# Shaping a nanobody against a DUF5678 protein

The nanobody covers a patch of helices, strands and loops on a DUF5678 domain-containing protein from Planctomycetota. This surface mixes nonpolar side chains, acidic groups and exposed backbone.

Target sequence: MNMQEFLKNRQQFCPDELAKYAGKFVAWSPDGSRILASDDDEFRLDATIKASGHDPADVLVSFVPYPDEVILGGGGIVE

Starting nanobody: DVQLVESGGGLVQPGGSLRLSCAASESTLSGSNMAWYRQGPGEQRELVAVINRYGFTMYADSVKGRFTISRDNAKNMVYLLMSNLRPEDTAVYYCNRFLEGPWGQGTQVTVSS

The two are predicted to dock like this:
Amino acid sequence: MNMQEFLKNRQQFCPDELAKYAGKFVAWSPDGSRILASDDDEFRLDATIKASGHDPADVLVSFVPYPDEVILGGGGIVE
Amino acid sequence: DVQLVESGGGLVQPGGSLRLSCAASESTLSGSNMAWYRQGPGEQRELVAVINRYGFTMYADSVKGRFTISRDNAKNMVYLLMSNLRPEDTAVYYCNRFLEGPWGQGTQVTVSS
Repeated sequence: MNMQEFLKNRQQFCPDELAKYAGKFVAWSPDGSRILASDDDEFRLDATIKASGHDPADVLVSFVPYPDEVILGGGGIVE
Repeated sequence: DVQLVESGGGLVQPGGSLRLSCAASESTLSGSNMAWYRQGPGEQRELVAVINRYGFTMYADSVKGRFTISRDNAKNMVYLLMSNLRPEDTAVYYCNRFLEGPWGQGTQVTVSS
């Protein structure tokens, strides 16, 4: 897995689809193109990641901000 | 508001080494993916290294083989060991949870002969 490819695919993920996970942690596929699992509790994700056929040790997790927030170029959160 | 404090930056000659540290208040960093970012003069902030909660690491191609991210969960610390530094590594370095803000003040690294 390549960091640049992961970030490119993550950035291109459909915003409307991502907004469905607002307020939750999401586990990303190794290439950053798909959400494998989501949960309010970051630690509970491991079981779902395993069920999807992936090793939690190789997976990155991020938090999804609420849909009315705007992130402008630098990762800031603006209401 | 500062929950993460970066330190260890400074002025170093090309080919030199530095170890950056990221200290957190008594938060739950041990369960988080952690990352180092940098922003050079007039540049956008870029992801440099990430470490997941199990110790898996990824690096930007520009630093692979020269930088090492690590963590000490007992001390709630994350580190970036930078070796064989080059002038283009000059930047303010930031530590944060992976793909999260807000940002702290960072620590300045300047590589100059």

Every structure and binding outcome here is computed, and none is measured. Each variant is made from the incumbent, the best design so far. Numbering is sequential along each chain, and residues belong to the nanobody unless labelled as the target's. CDR1, CDR2 and CDR3 are the nanobody's binding loops.

## The surface around target L60

Problem 1. Could F56M, M58F and F98W together weaken the interaction?

Solution. Yes, weaker binding is predicted, so the starting design stays. In that design, M58 in CDR2 rests against target M1, M3 and L60, F98 in CDR3 meets target F6 and L60, and F56 makes only glancing contact. Larger rings at 58 and 98 may crowd this nonpolar patch, but the variant has no reliable pose to confirm it.

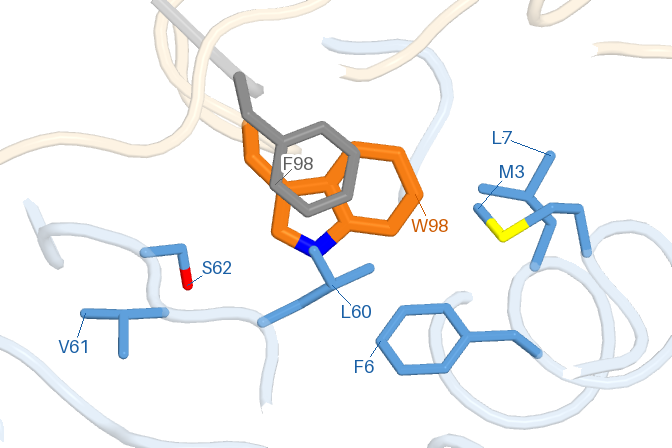
F98W near target F6 and L60, with the old side chain gray, the new one orange and target residues blue. These views use one predicted model apiece and draw its polar contacts as dashes; a bond that most other predictions lack is treated as absent in the text.

Problem 2. Categorise F56R, Y59W and F98K: affinity-enhancing, reducing or neutral?

Solution. Affinity-reducing, by prediction. Lysine would put a charge where F98 meets nonpolar target F6 and L60, a plausible cost. However, the variant's placement is uncertain, and the mutations at the lightly touching positions 56 and 59 may contribute.

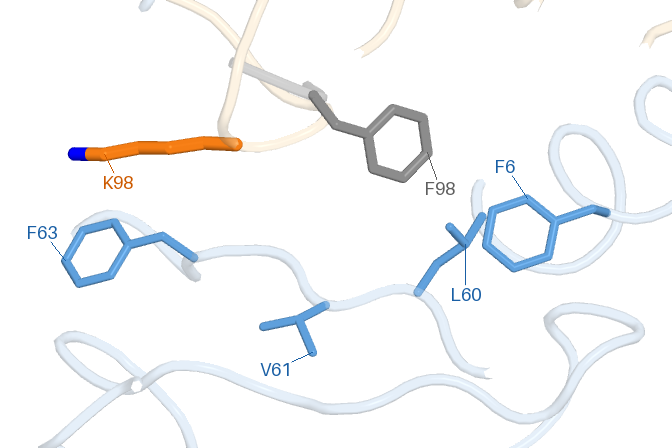
F98K near target F6, L60 and F63.

Problem 3. Good or bad for binding: G31A, V50L and E100P?

Solution. Bad, the prediction says. V50 sits against target L60, while G31 and E100 only graze the target. Leucine may be too long, or proline may distort CDR3, but no dependable pose emerges to decide.

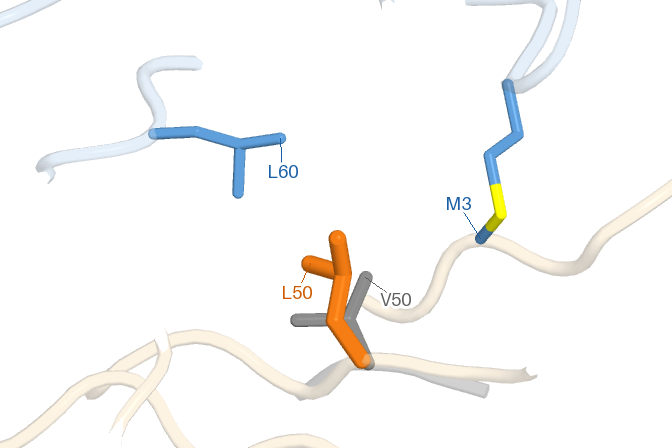
V50L near target M3 and L60.

## CDR1 and CDR3 along the target strand

Problem 4. Is combining S30R, G31H and N33T harmful or helpful?

Solution. Helpful to predicted binding, and this becomes the incumbent. H31 lays a ring against target F43, which glycine hardly reaches. T33 gives up asparagine's packing with target L60 but keeps the hydrogen bond to the backbone of target V61, while R30 makes no lasting contact. The added ring is a plausible cause, though it is not tested alone.

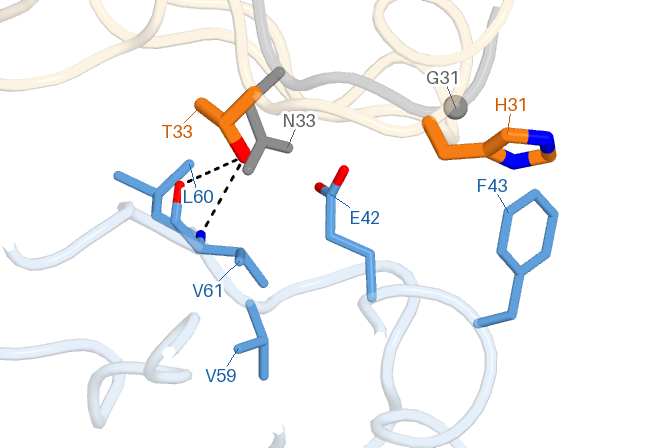
N33T and G31H near target F43, L60 and V61.

Problem 5. Does the T28S, L99K variant show enhanced affinity over the incumbent?

Solution. No, predicted affinity is diminished. L99 lies against target R10 and S62, whereas K99 only brushes target F63. The nanobody shifts, and F98 takes up those two contacts. Lysine's charge may be unwelcome beside arginine. Position 28 has no stable contact in either form.

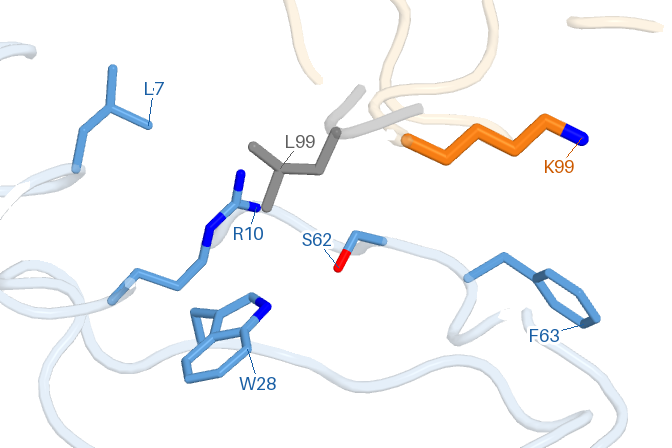
L99K near target R10, S62 and F63.

Problem 6. Could T28S with L99W weaken the interaction?

Solution. Yes, it is expected to weaken it greatly. W99 keeps target R10 and reaches target L7, but leaves target S62 as the pose moves. Since the previous variant also carries T28S, tryptophan appears less suitable than lysine here, perhaps because of its bulk.

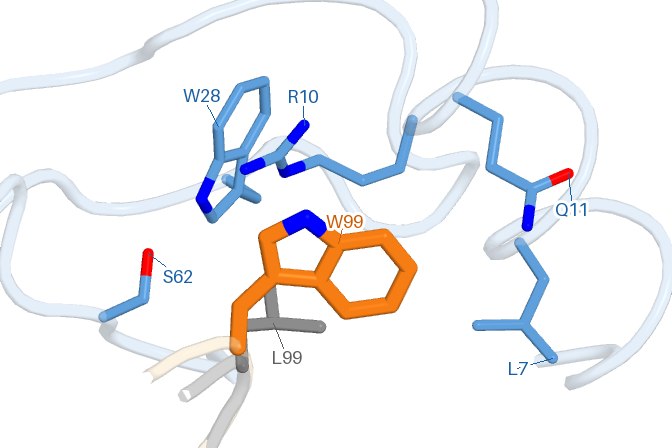
L99W near target L7, R10 and S62.

## The CDR2 face

Problem 7. Categorise F56M, M58F and P102Q: affinity-enhancing, reducing or neutral?

Solution. Strongly reducing, as modelled. F56 covers target M1, D58 and L60, but M56 merely skims target A57. In the shifted pose, F58 meets target M1 and L60 and lacks methionine's contacts with target N2, M3 and F6. A flexible chain may follow this surface better than a rigid ring. Position 102 stays out of contact.

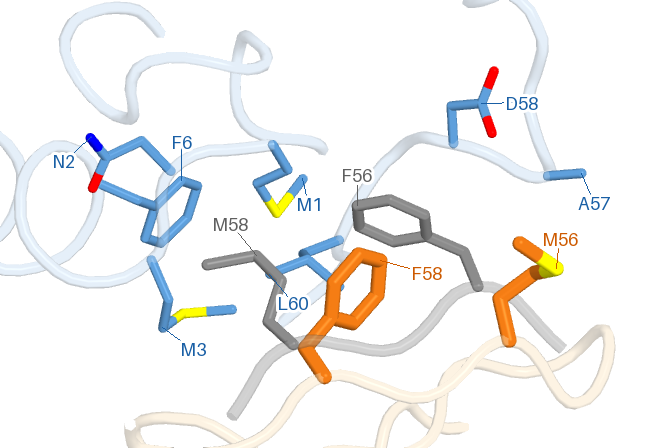
M58F and F56M near target M1, M3, F6 and L60.

Problem 8. Good or bad for binding: T33E, Y54F and F56I?

Solution. Very bad, by prediction. F54 still rests on target P56 and A57 but lacks the hydroxyl that bonds to target D46. I56 packs only against target A57, and N52 loses its hydrogen bond to the backbone of target V59. E33 keeps the bond to target V61, so the CDR2 losses may matter more.

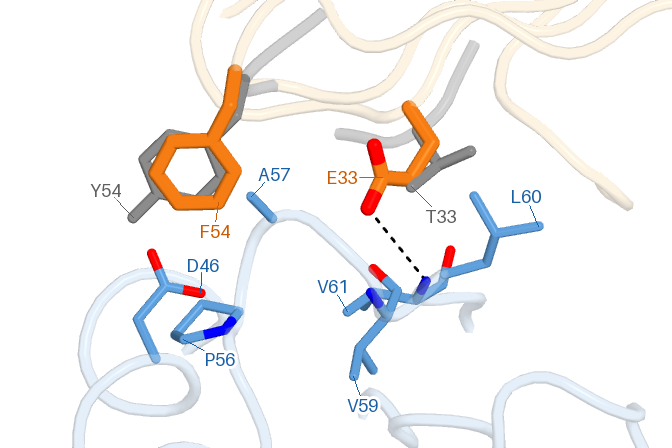
Y54F and T33E near target D46, P56 and V61.

## The central strand and its flanks

Problem 9. Is F98L with L99I harmful or helpful?

Solution. Very harmful to computed affinity. The pose moves, L98 trades target L60 for target S62, and I99 retains only target R10. Both side chains remain hydrophobic, which suggests that shape matters too.

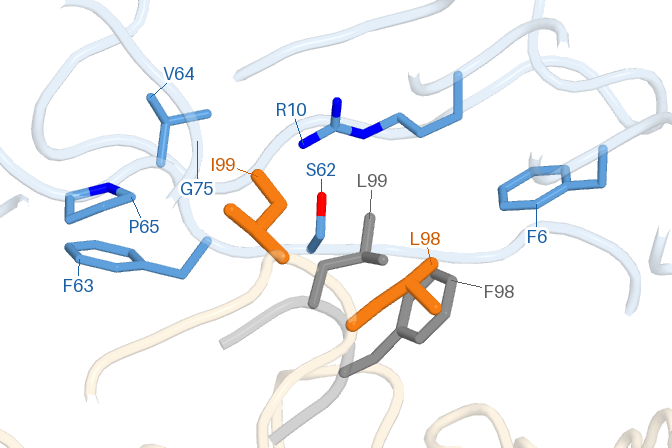
F98L and L99I near target F6, R10 and S62.

Problem 10. Does the H31F, T33H, L99Y variant bind more tightly than the incumbent?

Solution. No, it is predicted to bind far more weakly. F31 preserves the contact with target F43. H33 presses against target L60 and V61 but loses the backbone hydrogen bond, possibly leaving a polar group unsatisfied. Y99 exchanges target R10 for target F63, which may also cost.

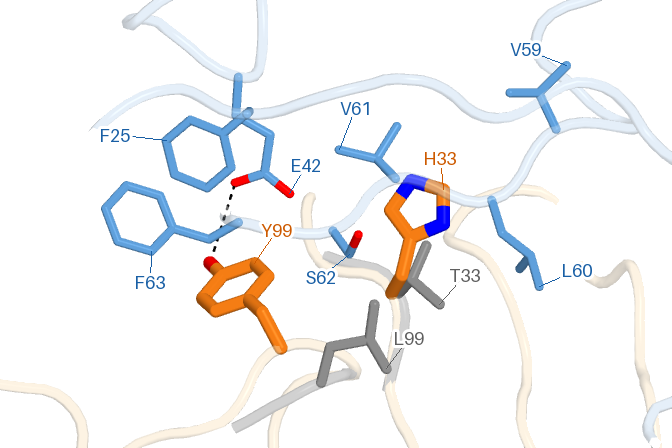
L99Y and T33H near target V61, S62 and F63, with the old binder laid onto the new pose.

Problem 11. Could V50I, Y54V and R97V weaken the interaction?

Solution. Yes, severe weakening is expected. Valine cannot reproduce Y54's hydrogen bond to target D46 and offers less surface to target P56 and A57. Without a trustworthy pose, this cannot be separated from the added bulk at 50 or the lost charge at 97.

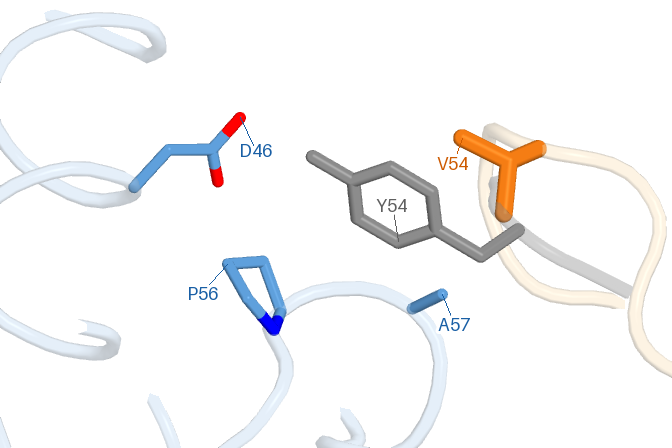
Y54V near target D46, P56 and A57.

Problem 12. Categorise H31F, N52D and F98L: affinity-enhancing, reducing or neutral?

Solution. Sharply reducing, according to the prediction. N52 hydrogen-bonds to the backbone of target A57 and V59, and aspartate lacks its donor group. That explanation is tentative, because the complex is not reliably placed and both other mutations appear in earlier losing variants.

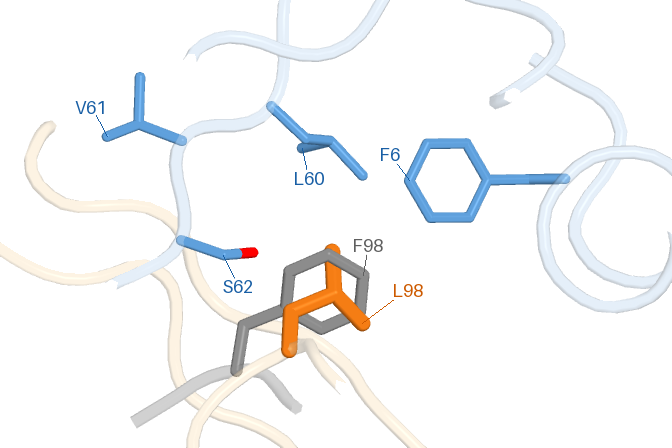
F98L near target F6, L60 and S62.

## The acidic helix

Problem 13. Good or bad for binding: R53P with E100A?

Solution. Good, as computed, and both mutations join the incumbent. Proline gives up R53's salt bridge with target D46 and its hydrogen bond to the backbone of target E42. The nanobody resettles, adding packing of T28 on target F43, T33 on target V61 and Y54 on target D46. This fit may outweigh the lost bonds, although position 100, without steady contact before or after, could contribute indirectly.

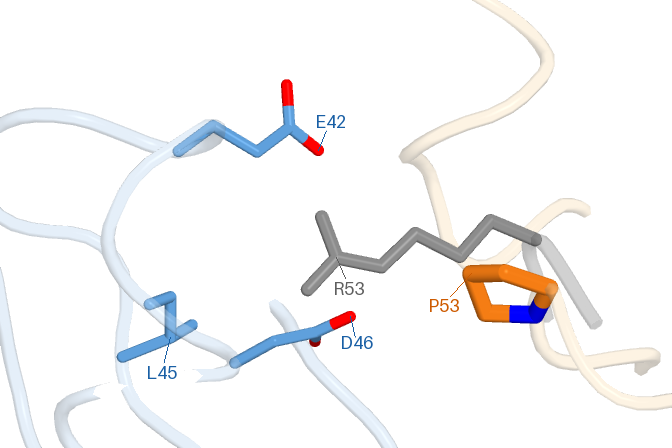
R53P near target E42, L45 and D46.

Problem 14. Is combining S32Y, T33M and F56E harmful or helpful?

Solution. Very harmful to predicted binding. In the incumbent, S32 bonds to target E42, T33 fits against target L60 and V61, and F56 meets target L60. Larger CDR1 residues may crowd the strand, and glutamate may suit that leucine poorly, but the new pose is too uncertain to tell.

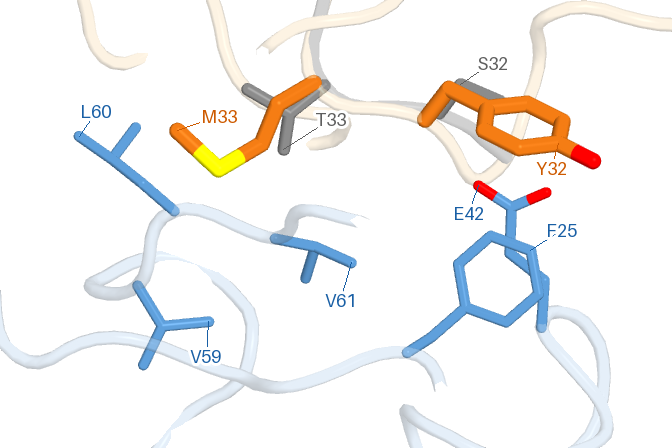
T33M and S32Y near target E42, L60 and V61, with the variant laid onto the earlier design's pose.

## The target's N-terminus

Problem 15. Does the S32M, M34L, F56K variant show enhanced affinity over the incumbent?

Solution. Yes, predicted affinity is enhanced, and all three mutations carry forward. Position 56 moves from target L60 to target M1, probably using lysine's hydrocarbon stem, while M58 gains target L60. M32 loses serine's hydrogen bond to target E42, and L34 makes no stable contact. These exchanges do not clearly explain the gain.

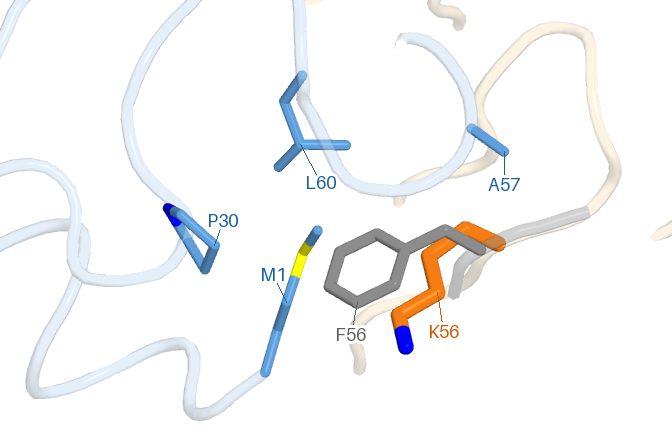
F56K near target M1, A57 and L60.

Problem 16. Could M32A, K56L and A100E weaken the interaction?

Solution. Unlikely, as modelled binding stays similar, and the incumbent remains. L56 keeps target M1 and adds target D58, E100 reaches target F63, and position 32 still only grazes target E42. These positions seem tolerant, unless opposing effects cancel.

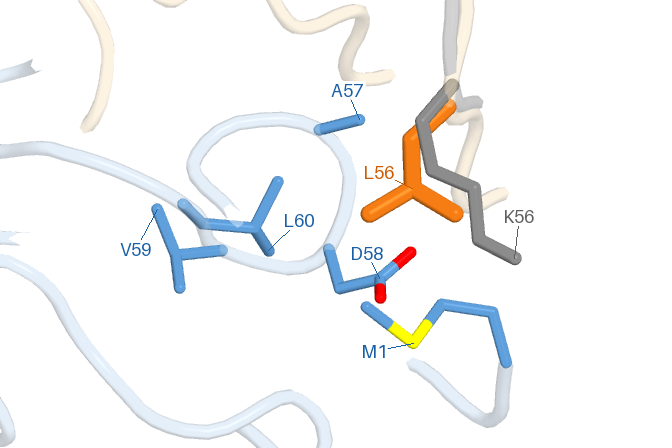
K56L near target M1 and D58.

Problem 17. Categorise M32N, K56F and M58N: affinity-enhancing, reducing or neutral?

Solution. Strongly reducing, by prediction. N58 gains a hydrogen bond to the backbone of target M1 but abandons target N2, F6 and L60. T33 also loses packing, and R97 loses a salt bridge with target E42. Since earlier incumbents carry F56 and N32 touches only lightly, the shorter, polar residue at 58 is the likeliest cause.

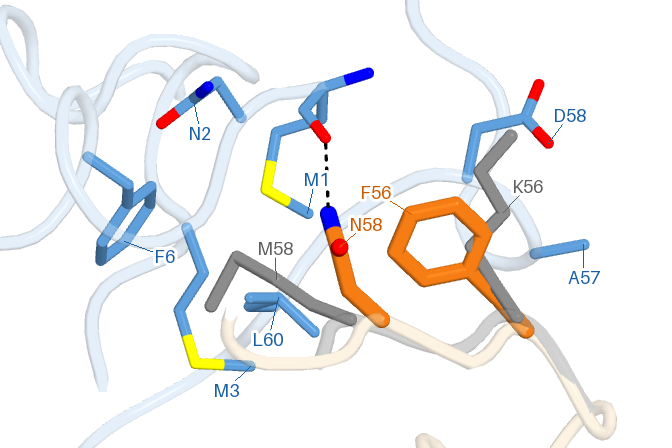
M58N and K56F near target M1, F6 and L60.

## The whole interface

The best design is variant 15, predicted to bind far better than the start. It carries S30R, G31H, S32M, N33T, M34L, R53P, F56K and E100A.

Final sequence: DVQLVESGGGLVQPGGSLRLSCAASESTLRHMTLAWYRQGPGEQRELVAVINPYGKTMYADSVKGRFTISRDNAKNMVYLLMSNLRPEDTAVYYCNRFLAGPWGQGTQVTVSS

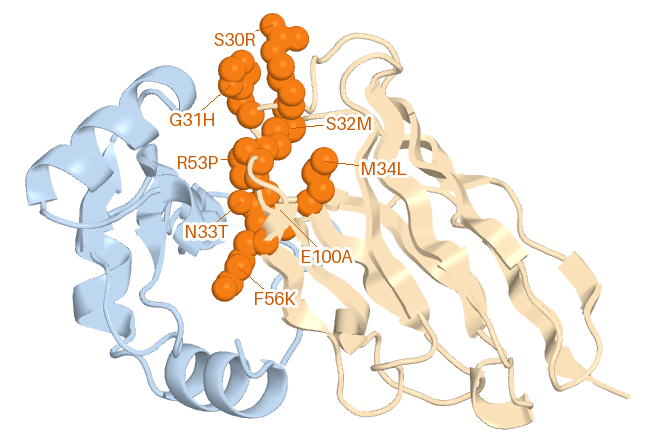
The final complex, with the target pale blue, the nanobody pale orange and side chains that differ from the start as orange spheres.

The predictions favor closely fitted nonpolar side chains over target M3, F6, L7 and L60, supplied by framework L47, small V50, flexible M58 and aromatic F98. Beside them, leucine at 99 suits target R10 and S62, and a histidine ring at 31 meets target F43.

They also favor specific polar partners: compact T33 and hydrogen-donating N52 for the target's backbone, Y54's hydroxyl for target D46, and R97's charge for target E42. Positions 32, 56 and 100 allow some variety, and the salt bridge at 53 appears dispensable.

Because the mutations come in groups, individual preferences remain inferences. The predictions argue against large residues at 33, charge or extra bulk at 98 and 99, a ring or short polar chain at 58, and removing the hydrogen-bond donors at 52 and 54.